# Reshaping a minibinder's interface with a nitroreductase

The target is a nitroreductase domain-containing protein from Planctomycetota, and the sequence used here may be just one domain of it.

Target sequence: MNEVIEQMLAHRSIRRFTDDPVHDADIASAVEAGQMASTSENIQSYCMIRIRDEARLERLVELTGGQTKVARCGAFFVVCGDTRRHRLLIERGDRSYDARFEALLLSIVDASLFAQNAVLAFESMGYGACYIGGLRNDLPRVQELLGFPEGVFPFFGLCIGRPDQSPTTRPRLPMDSVLFEESWPEERGMLESLDAYDRTMVDYYRTRVGNPVGTGPAPQGWADRMIEKFTTPTRPAVAPYFRKQGASLD

Starting minibinder, 69 residues long: MTLAEIIARLGPIVRERLRRIGIYLTHDQIEDLIEEVVEEYIKKKGPDIDLDELGRFAKQYLRRLGIYI

Backbone model:
């Protein structure tokens, strides 16, 4: 088995960390590895801000909705889409930045590829990682705290540290639900595959909270969680914030 | 009372209250939060959990983090 594939297949988000430090040399190596992620036309539309200050970390615990791991991990980062460097070059040349959605989309993709490559590097060094989407609960206050100018788009937090837990891997959709041949497939049978996955996920959710499989009340399944997620408003302030920060969203 | 039973009873309440003030936590994050609250409760009050008292304790725990529900 290839060591890279084995590491990737073993991934589990780590949400509890020891007091051990994340060494600066390891951060530098992970950032360098992250920068080797593919980036369209070498655009490199990302940056990452490390937060060390305890008062700022405590504020970020509040702003992420009580995610104490933000202050308890060995190193915490805010990963951003960064179009600011391109805007500076364009403004110096007395030109106008084209802020239509393609530019934001490029920054979302670039920042995600960068971050995931860096996470793989951190994990290869024995660190655990957790992405913090709760950063987007109150982006104006995150901006007030960290001083983002127009053209910098905070997407998520990233906790890095030595693991203080050993969770099981989370089941994924079956291959034929994510890899299709030639074109969009016939949709007959898709719901049956999702129902089977949902049953698997109910069992996983039981074990996550310490219940043996098949005992106690059944937790809400994956399908119902997805229905809830996408039929109720979530973070309706994100799009207006990004428009204010210089993305037209057109 | 198991952690799973506590999460089933308290989790939806806390999650909805947080949502009302613009704080969106995933099911995993609610579970982790409740587990943290239970751990702190047991340290201070012992292992015999009163769900009403735990609910008030959870509110105080969040308040110490700057979150008012």
């Amino acid at each position: 088995m290839n060591e890279v594939i084995e590491q990737m297949l073993a991934h589990r988000s780590i949400r509890r960390f020891t007091d051990d430090p994340v060494h600066d040399a390891d951060i530098a190596s992970a950032v360098e590895a992250g920068q080797m992620a593919s980036t369209s036309e070498n655009i490199q539309s990302y940056c990452m801000i490390r937060i060390r200050d305890e008062a700022r970390l405590e504020r970020l615990v509040e702003l992420t909705g009580g995610q104490t791991k933000v202050a308890r991990c060995g190193a915490f980062f805010v990963v951003c889409g960064d179009t600011r460097r391109h805007r500076l070059l364009i403004e110096r040349g007395d030109r106008s930045y084209d802020a239509r959605f393609e530019a934001l989309l490029l920054s979302i993709v670039d920042a995600s590829l960068f971050a995931q490559n860096a996470v793989l590097a951190f994990e290869s060094m024995g660190y655990g990682a957790c992405y913090i989407g709760g950063l987007r609960n109150d982006l104006p206050r995150v901006q007030e705290l960290l001083g983002f100018p127009e053209g910098v788009f905070p997407f998520f937090g990233l906790c890095i540290g030595r693991p203080d837990q050993s969770p099981t891997t989370r089941p994924r959709l079956p291959m034929d639900s994510v890899l299709f041949e030639e074109s969009w497939p016939e949709e007959r049978g898709m719901l049956e595959s999702l129902d089977a996955y949902d049953r698997t996920m109910v069992d996983y959710y039981r074990t996550r909270v310490g219940n043996p499989v098949g005992t106690g009340p059944a937790p809400q399944g994956w399908a119902d969680r997805m229905i809830e997620k996408f039929t109720t408003p979530t973070r309706p302030a994100v799009a207006p914030y990004f428009r204010k920060q210089g993305a037209s969203l057109d | 009372m198991t952690l799973a039973e506590i999460i089933a009873r308290l989790g939806p309440i806390v999650r909805e209250r947080l949502r009302r003030i613009g704080i969106y936590l995933t099911h995993d994050q609610i579970e982790d939060l409740i587990e943290e609250v239970v751990e702190e409760y047991i340290k201070k009050k012992g292992p015999d959990i009163d769900l009403d008292e735990l609910g008030r304790f959870a509110k105080q725990y969040l308040r110490r983090l700057g979150i008012y529900i």

The site on the target includes a basic patch formed by R15, R16, R170, R208 and R225, a helix-and-loop stretch from V61 to K69, a nonpolar surface at V209, P217 and P219, and the loop from T232 to P236 near N137.

All structures and binding outcomes here are computed, and none is measured. Each trial makes substitutions in the best design so far, called the baseline.

## Charged contacts on helices 1 and 2

Trial 1 makes the substitution R15A. Computationally, the binder carrying it binds comparably to the baseline, which is retained. The binder's R15, on helix 1, forms a salt bridge with target E228, whereas alanine has no lasting contact. That ion pair appears to contribute little.

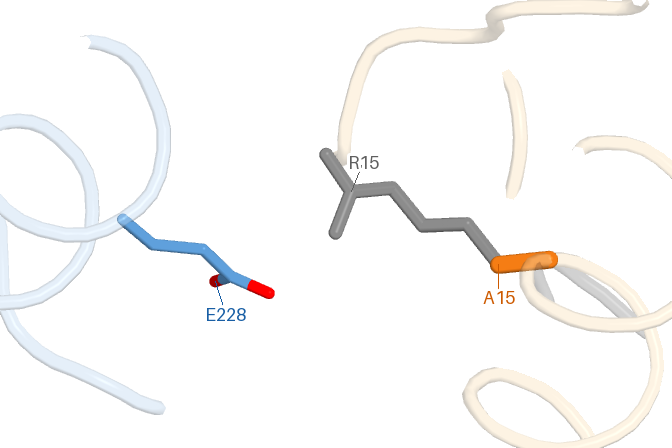
R15A beside target E228, with the old side chain in gray, the new one in orange and the target in blue. Only one of the repeated predictions is pictured each time, with dashes for its possible hydrogen bonds; some don't hold up in repeat predictions, and the text doesn't count them.

Following E31V in trial 2, the modelled complex shows impaired binding, so glutamate stays. On helix 2, E31 pairs with target R208 and rests against V209. Valine touches both but cannot form the salt bridge. Binder E35 also loses its bridge to target R16, while binder D32 gains one to target K69. Nonpolar contact seems a poor replacement for charge pairing here.

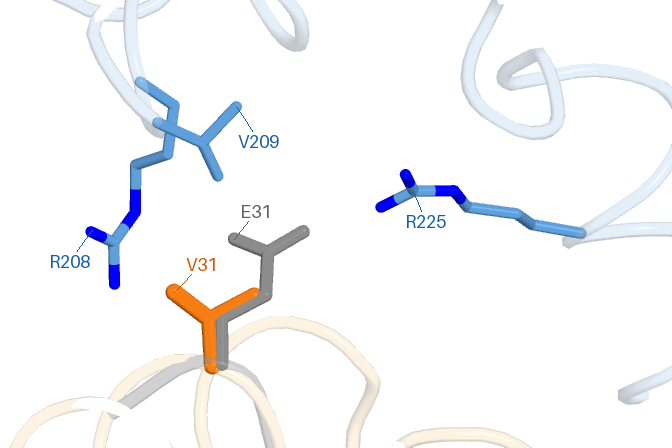
E31V with target R208, V209 and R225.

## Around target G65

In trial 3, the I23Y substitution enhances predicted affinity for the target and enters the baseline. Position 23 lies in the binder loop between helices 1 and 2. Isoleucine sits against target G65, and tyrosine keeps that contact while also reaching L63. Glycine leaves the neighboring backbone exposed, and a broad aromatic ring may cover such a surface more fully.

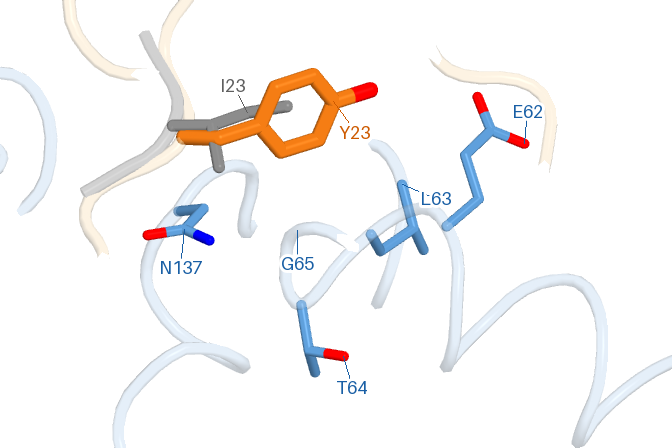
I23Y with target E62 through G65 and N137.

Trial 4 introduces I67R, and its expected effect on affinity is strongly detrimental. The baseline keeps I67, which sits near the binder's C terminus against target E62 and G65. The arginine variant cannot be placed reliably on the target, so its contacts are unknown. A nearby glutamate might seem to invite a positive charge, but the result suggests that isoleucine's nonpolar packing matters more.

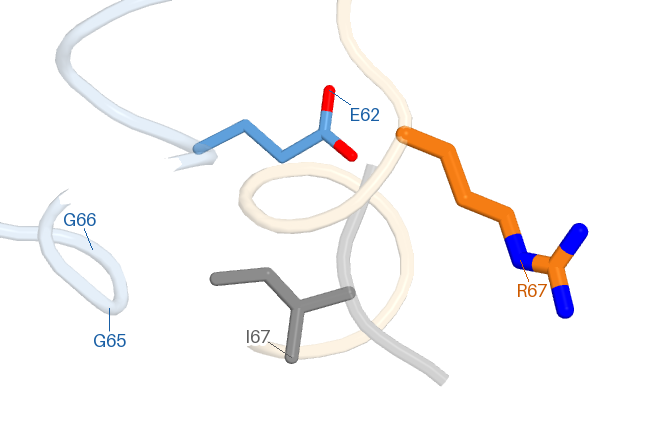
I67R, overlaid on the baseline's pose, with target E62, G65 and G66.

The thing to know about trial 5, Y23I+Q29E+E35Y+F57R, is that it weakens the predicted interaction, so the set is dropped. Back as isoleucine, binder residue 23 loses target L63 and only grazes G65 and N137. Binder Y35 lies against target R16 without the former salt bridge. Residue 29 still meets target Q67, and residue 57, on helix 3, has no stable target contact in either form.

New contacts from binder Y24 to target P236 and from binder D32 to target K69 do not make up the difference. The losses at 23 and 35 are plausible causes, though this trial cannot separate the substitutions.

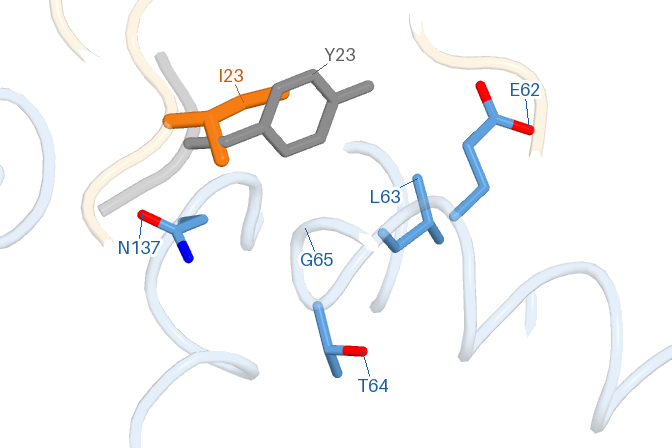
Y23I with target E62 through G65 and N137.

## Facing target R208

Trial 6 tests E31R. Computationally, this binder compares unfavorably with the baseline and is set aside. Where glutamate pairs with target R208, arginine brings a positive charge close to target R15 and R208. Binder D32 loses its bridge to R208, binder D28 stops packing against it, and binder I7 parts from target V209, although new contacts form with target R15 and K69. Repulsion probably contributes, and together with E31V the result argues for a negative charge at 31.

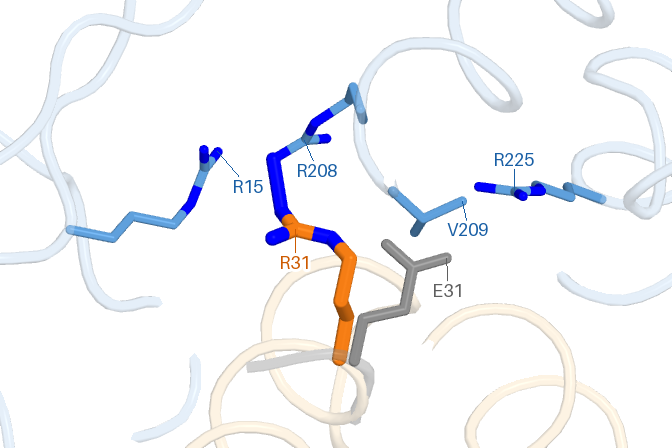
E31R among target R15, R208, V209 and R225.

## The target loop from T232 to P236

Following R19K in trial 7, the complex shows essentially unchanged predicted binding, and the baseline keeps arginine. R19, on binder helix 1, has no persistent partner on the target, while lysine forms a hydrogen bond to target T232. Such a bond may gain little if it merely replaces bonds to water.

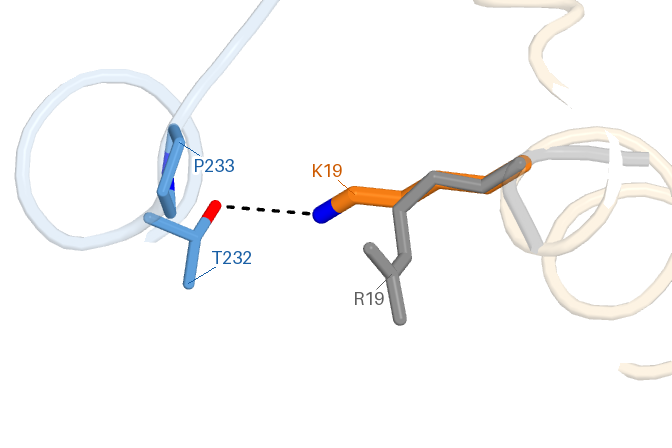
R19K with target T232 and P233.

In trial 8, the L3I+R15A+R19Y+Y24M combination reduces computed affinity and is not kept. In the binder loop, Y24 makes backbone hydrogen bonds to target N137 and R235 and lies against T234 and R235. Methionine retains only the T234 contact. On helix 1, A15 again gives up the bridge to target E228, Y19 only brushes target P233, and residue 3 remains at the edge of target V209. Since R15A alone is about neutral, Y24M is the likeliest cause, though it is not isolated.

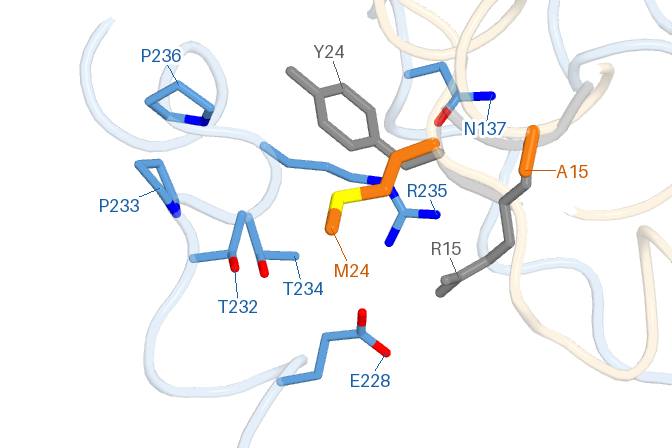
Y24M and R15A with target N137, E228 and T232 through P236.

Trial 9 makes Y24N alone, and its predicted effect on affinity is detrimental, so tyrosine stays. Asparagine scarcely reaches target N137 and R235, and both the packing and the backbone hydrogen bonds disappear. A new bond from binder Y23 to the backbone of target E62 does not compensate. Methionine and asparagine both lose the backbone bonds, suggesting that the tyrosine ring holds the loop where they can form.

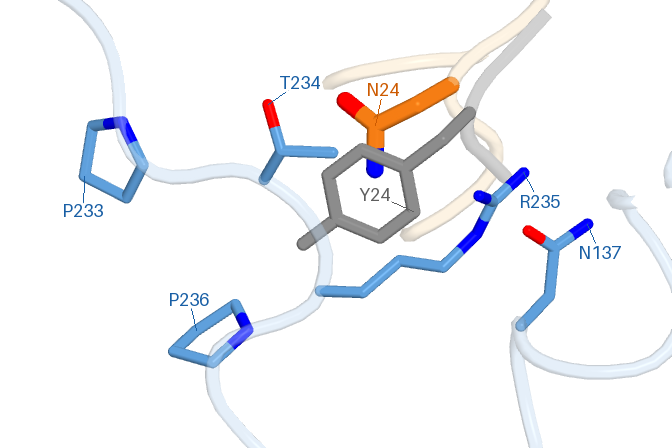
Y24N with target N137 and P233 through P236.

## Beside target Q67 and the prolines

The thing to know about Q29E, in trial 10, is that it strengthens the modelled interaction, and it joins the baseline. This helix 2 residue rests on target Q67 before and after. The gains appear elsewhere: binder Y23 hydrogen-bonds to target E62, and binder D28 settles against target R15. The extra negative charge may suit this arginine-rich site or subtly shift the binder's position. Q29E is also part of the unfavorable set in trial 5, which shows how a combination can hide a useful substitution.

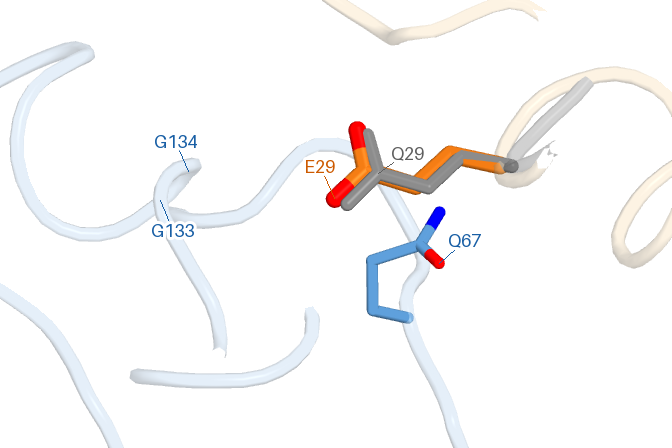
Q29E with target Q67, G133 and G134.

Trial 11 introduces A8V. Computationally, the variant binds about as well as the baseline, which stays as it is. Alanine on helix 1 makes no regular target contact, while the larger valine reaches target P217 and P219. Valine suits these nonpolar rings chemically, but the added contact seems insufficient by itself.

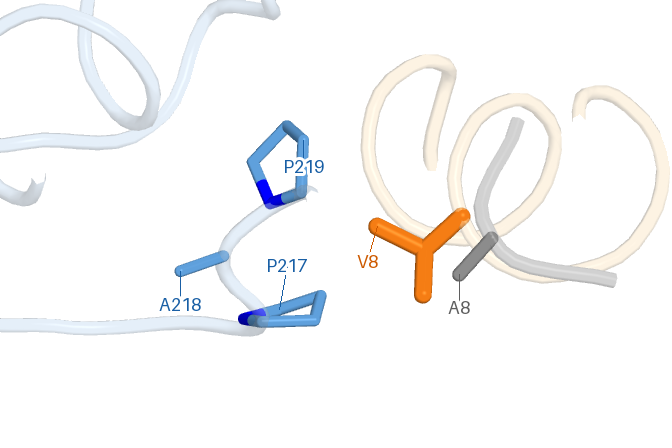
A8V with target P217, A218 and P219.

## The binder loop and its flanking helices

Following Y23F+E31D+D32E+E39V in trial 12, the complex shows severely impaired predicted binding, and the set is discarded. F23 still covers target L63 and G65 but lacks the hydroxyl that bonds to E62. The shorter D31 loses the salt bridge to target R208. The longer E32 keeps a bridge to target K69 but loses those to R15 and R208, and V39 gives up the bridge to target R16. Binder E5 and I7 also lose contact with target P217 and V209, respectively.

No single substitution can be blamed. Still, the contacts at 31 and 32 show that preserving charge need not preserve a salt bridge, which also depends on reach.

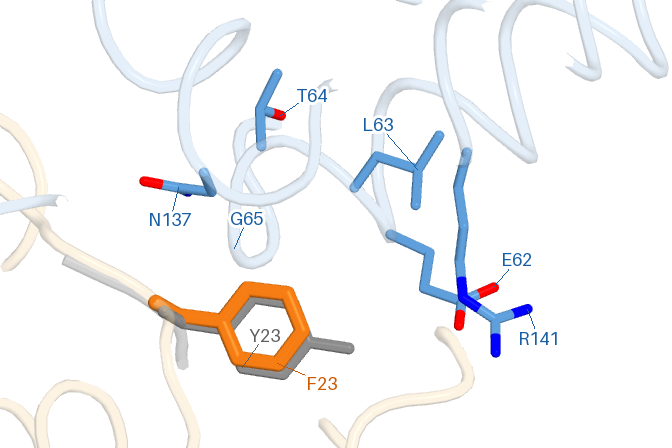
Y23F with target E62 through G65, N137 and R141.

In trial 13, the A8V+R19K+L25V+K45Y combination enhances predicted affinity, and all four substitutions enter the baseline. V8 meets target P217 and P219, and K19 hydrogen-bonds to target T232. In the loop, V25 keeps leucine's contact with target G65, while residue 45 on helix 2 has no sustained target contact before or after. The gain comes despite the loss of bridges from binder D32 to target R15 and from binder E35 to target R16.

A8V and R19K are each about neutral alone. Small benefits may add up, or L25V or K45Y may adjust the binder's own packing; the contacts do not settle which.

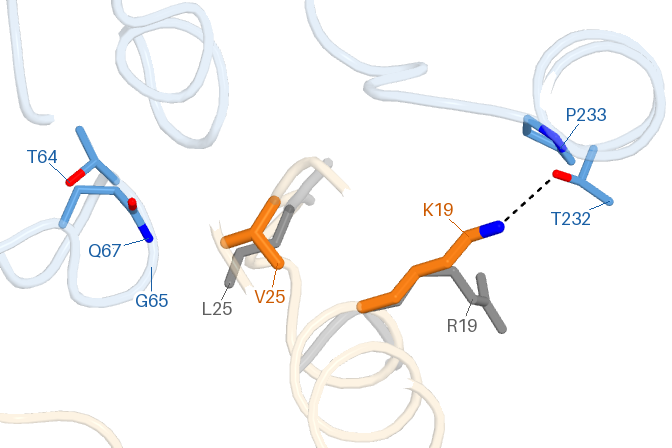
L25V and R19K with target T64, G65, Q67, T232 and P233.

Trial 14 tests D28E, with no appreciable effect on affinity expected, so aspartate remains. On helix 2, D28 forms salt bridges with target R15, R170 and R208. Glutamate lies against these same arginines but pairs with R170 and R225. With so many positive partners nearby, this position can apparently accommodate either length of acid.

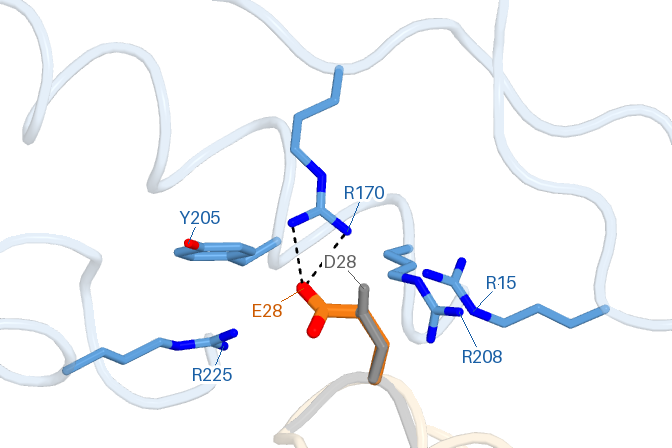
D28E among target R15, R170, Y205, R208 and R225.

The thing to know about K19R, in trial 15, is that it leaves the predicted interaction much as it is, and the baseline keeps lysine. Arginine loses the hydrogen bond to target T232 and only skims that residue. As in trial 7, the bond seems dispensable, so it is unlikely to explain the gain in trial 13.

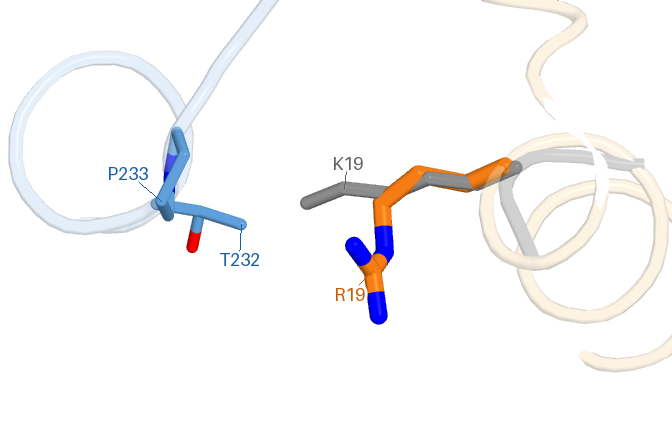
K19R with target T232 and P233.

## The interface as a whole

The best design comes from trial 13 and carries A8V+R19K+I23Y+L25V+Q29E+K45Y. It is predicted to bind far better than the starting design, and its interface is modelled with confidence.

Final sequence: MTLAEIIVRLGPIVRERLKRIGYYVTHDEIEDLIEEVVEEYIKKYGPDIDLDELGRFAKQYLRRLGIYI

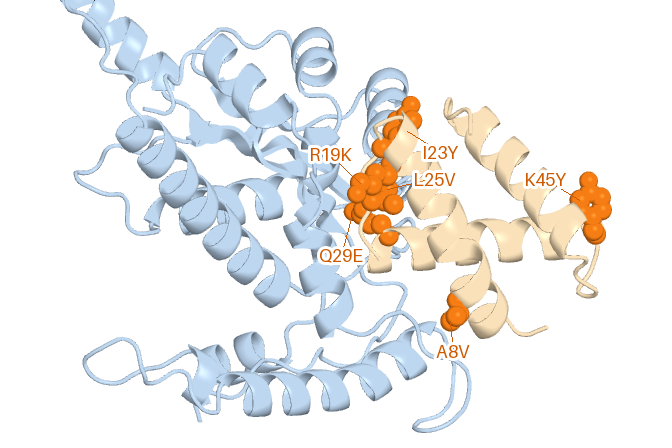
The final complex, with the target in pale blue, the binder in pale orange and the side chains that differ from the start as orange spheres.

The predictions favor a binder that presents an acidic helix 2 to the target's arginines. Glutamate is preferred at 31, facing target R208, and at 29, beside target Q67, while either acid serves at 28. Binder D32 and E39 pair with target R208 and R16, respectively, though neither is tested alone.

In the binder loop, the predictions favor tyrosine at 23, against target E62, L63 and G65, and at 24, against target N137, T234 and R235. Nonpolar I67 is worth keeping near target G65. Binder positions 15 and 19 tolerate the single substitutions tried, and V8, V25 and Y45 are supported only as part of a combination.

The changes to avoid, by these predictions, are valine or arginine at 31, arginine at 67, loss of the aromatic ring at 23 or 24, and combinations that pull the acids of helix 2 away from target R208.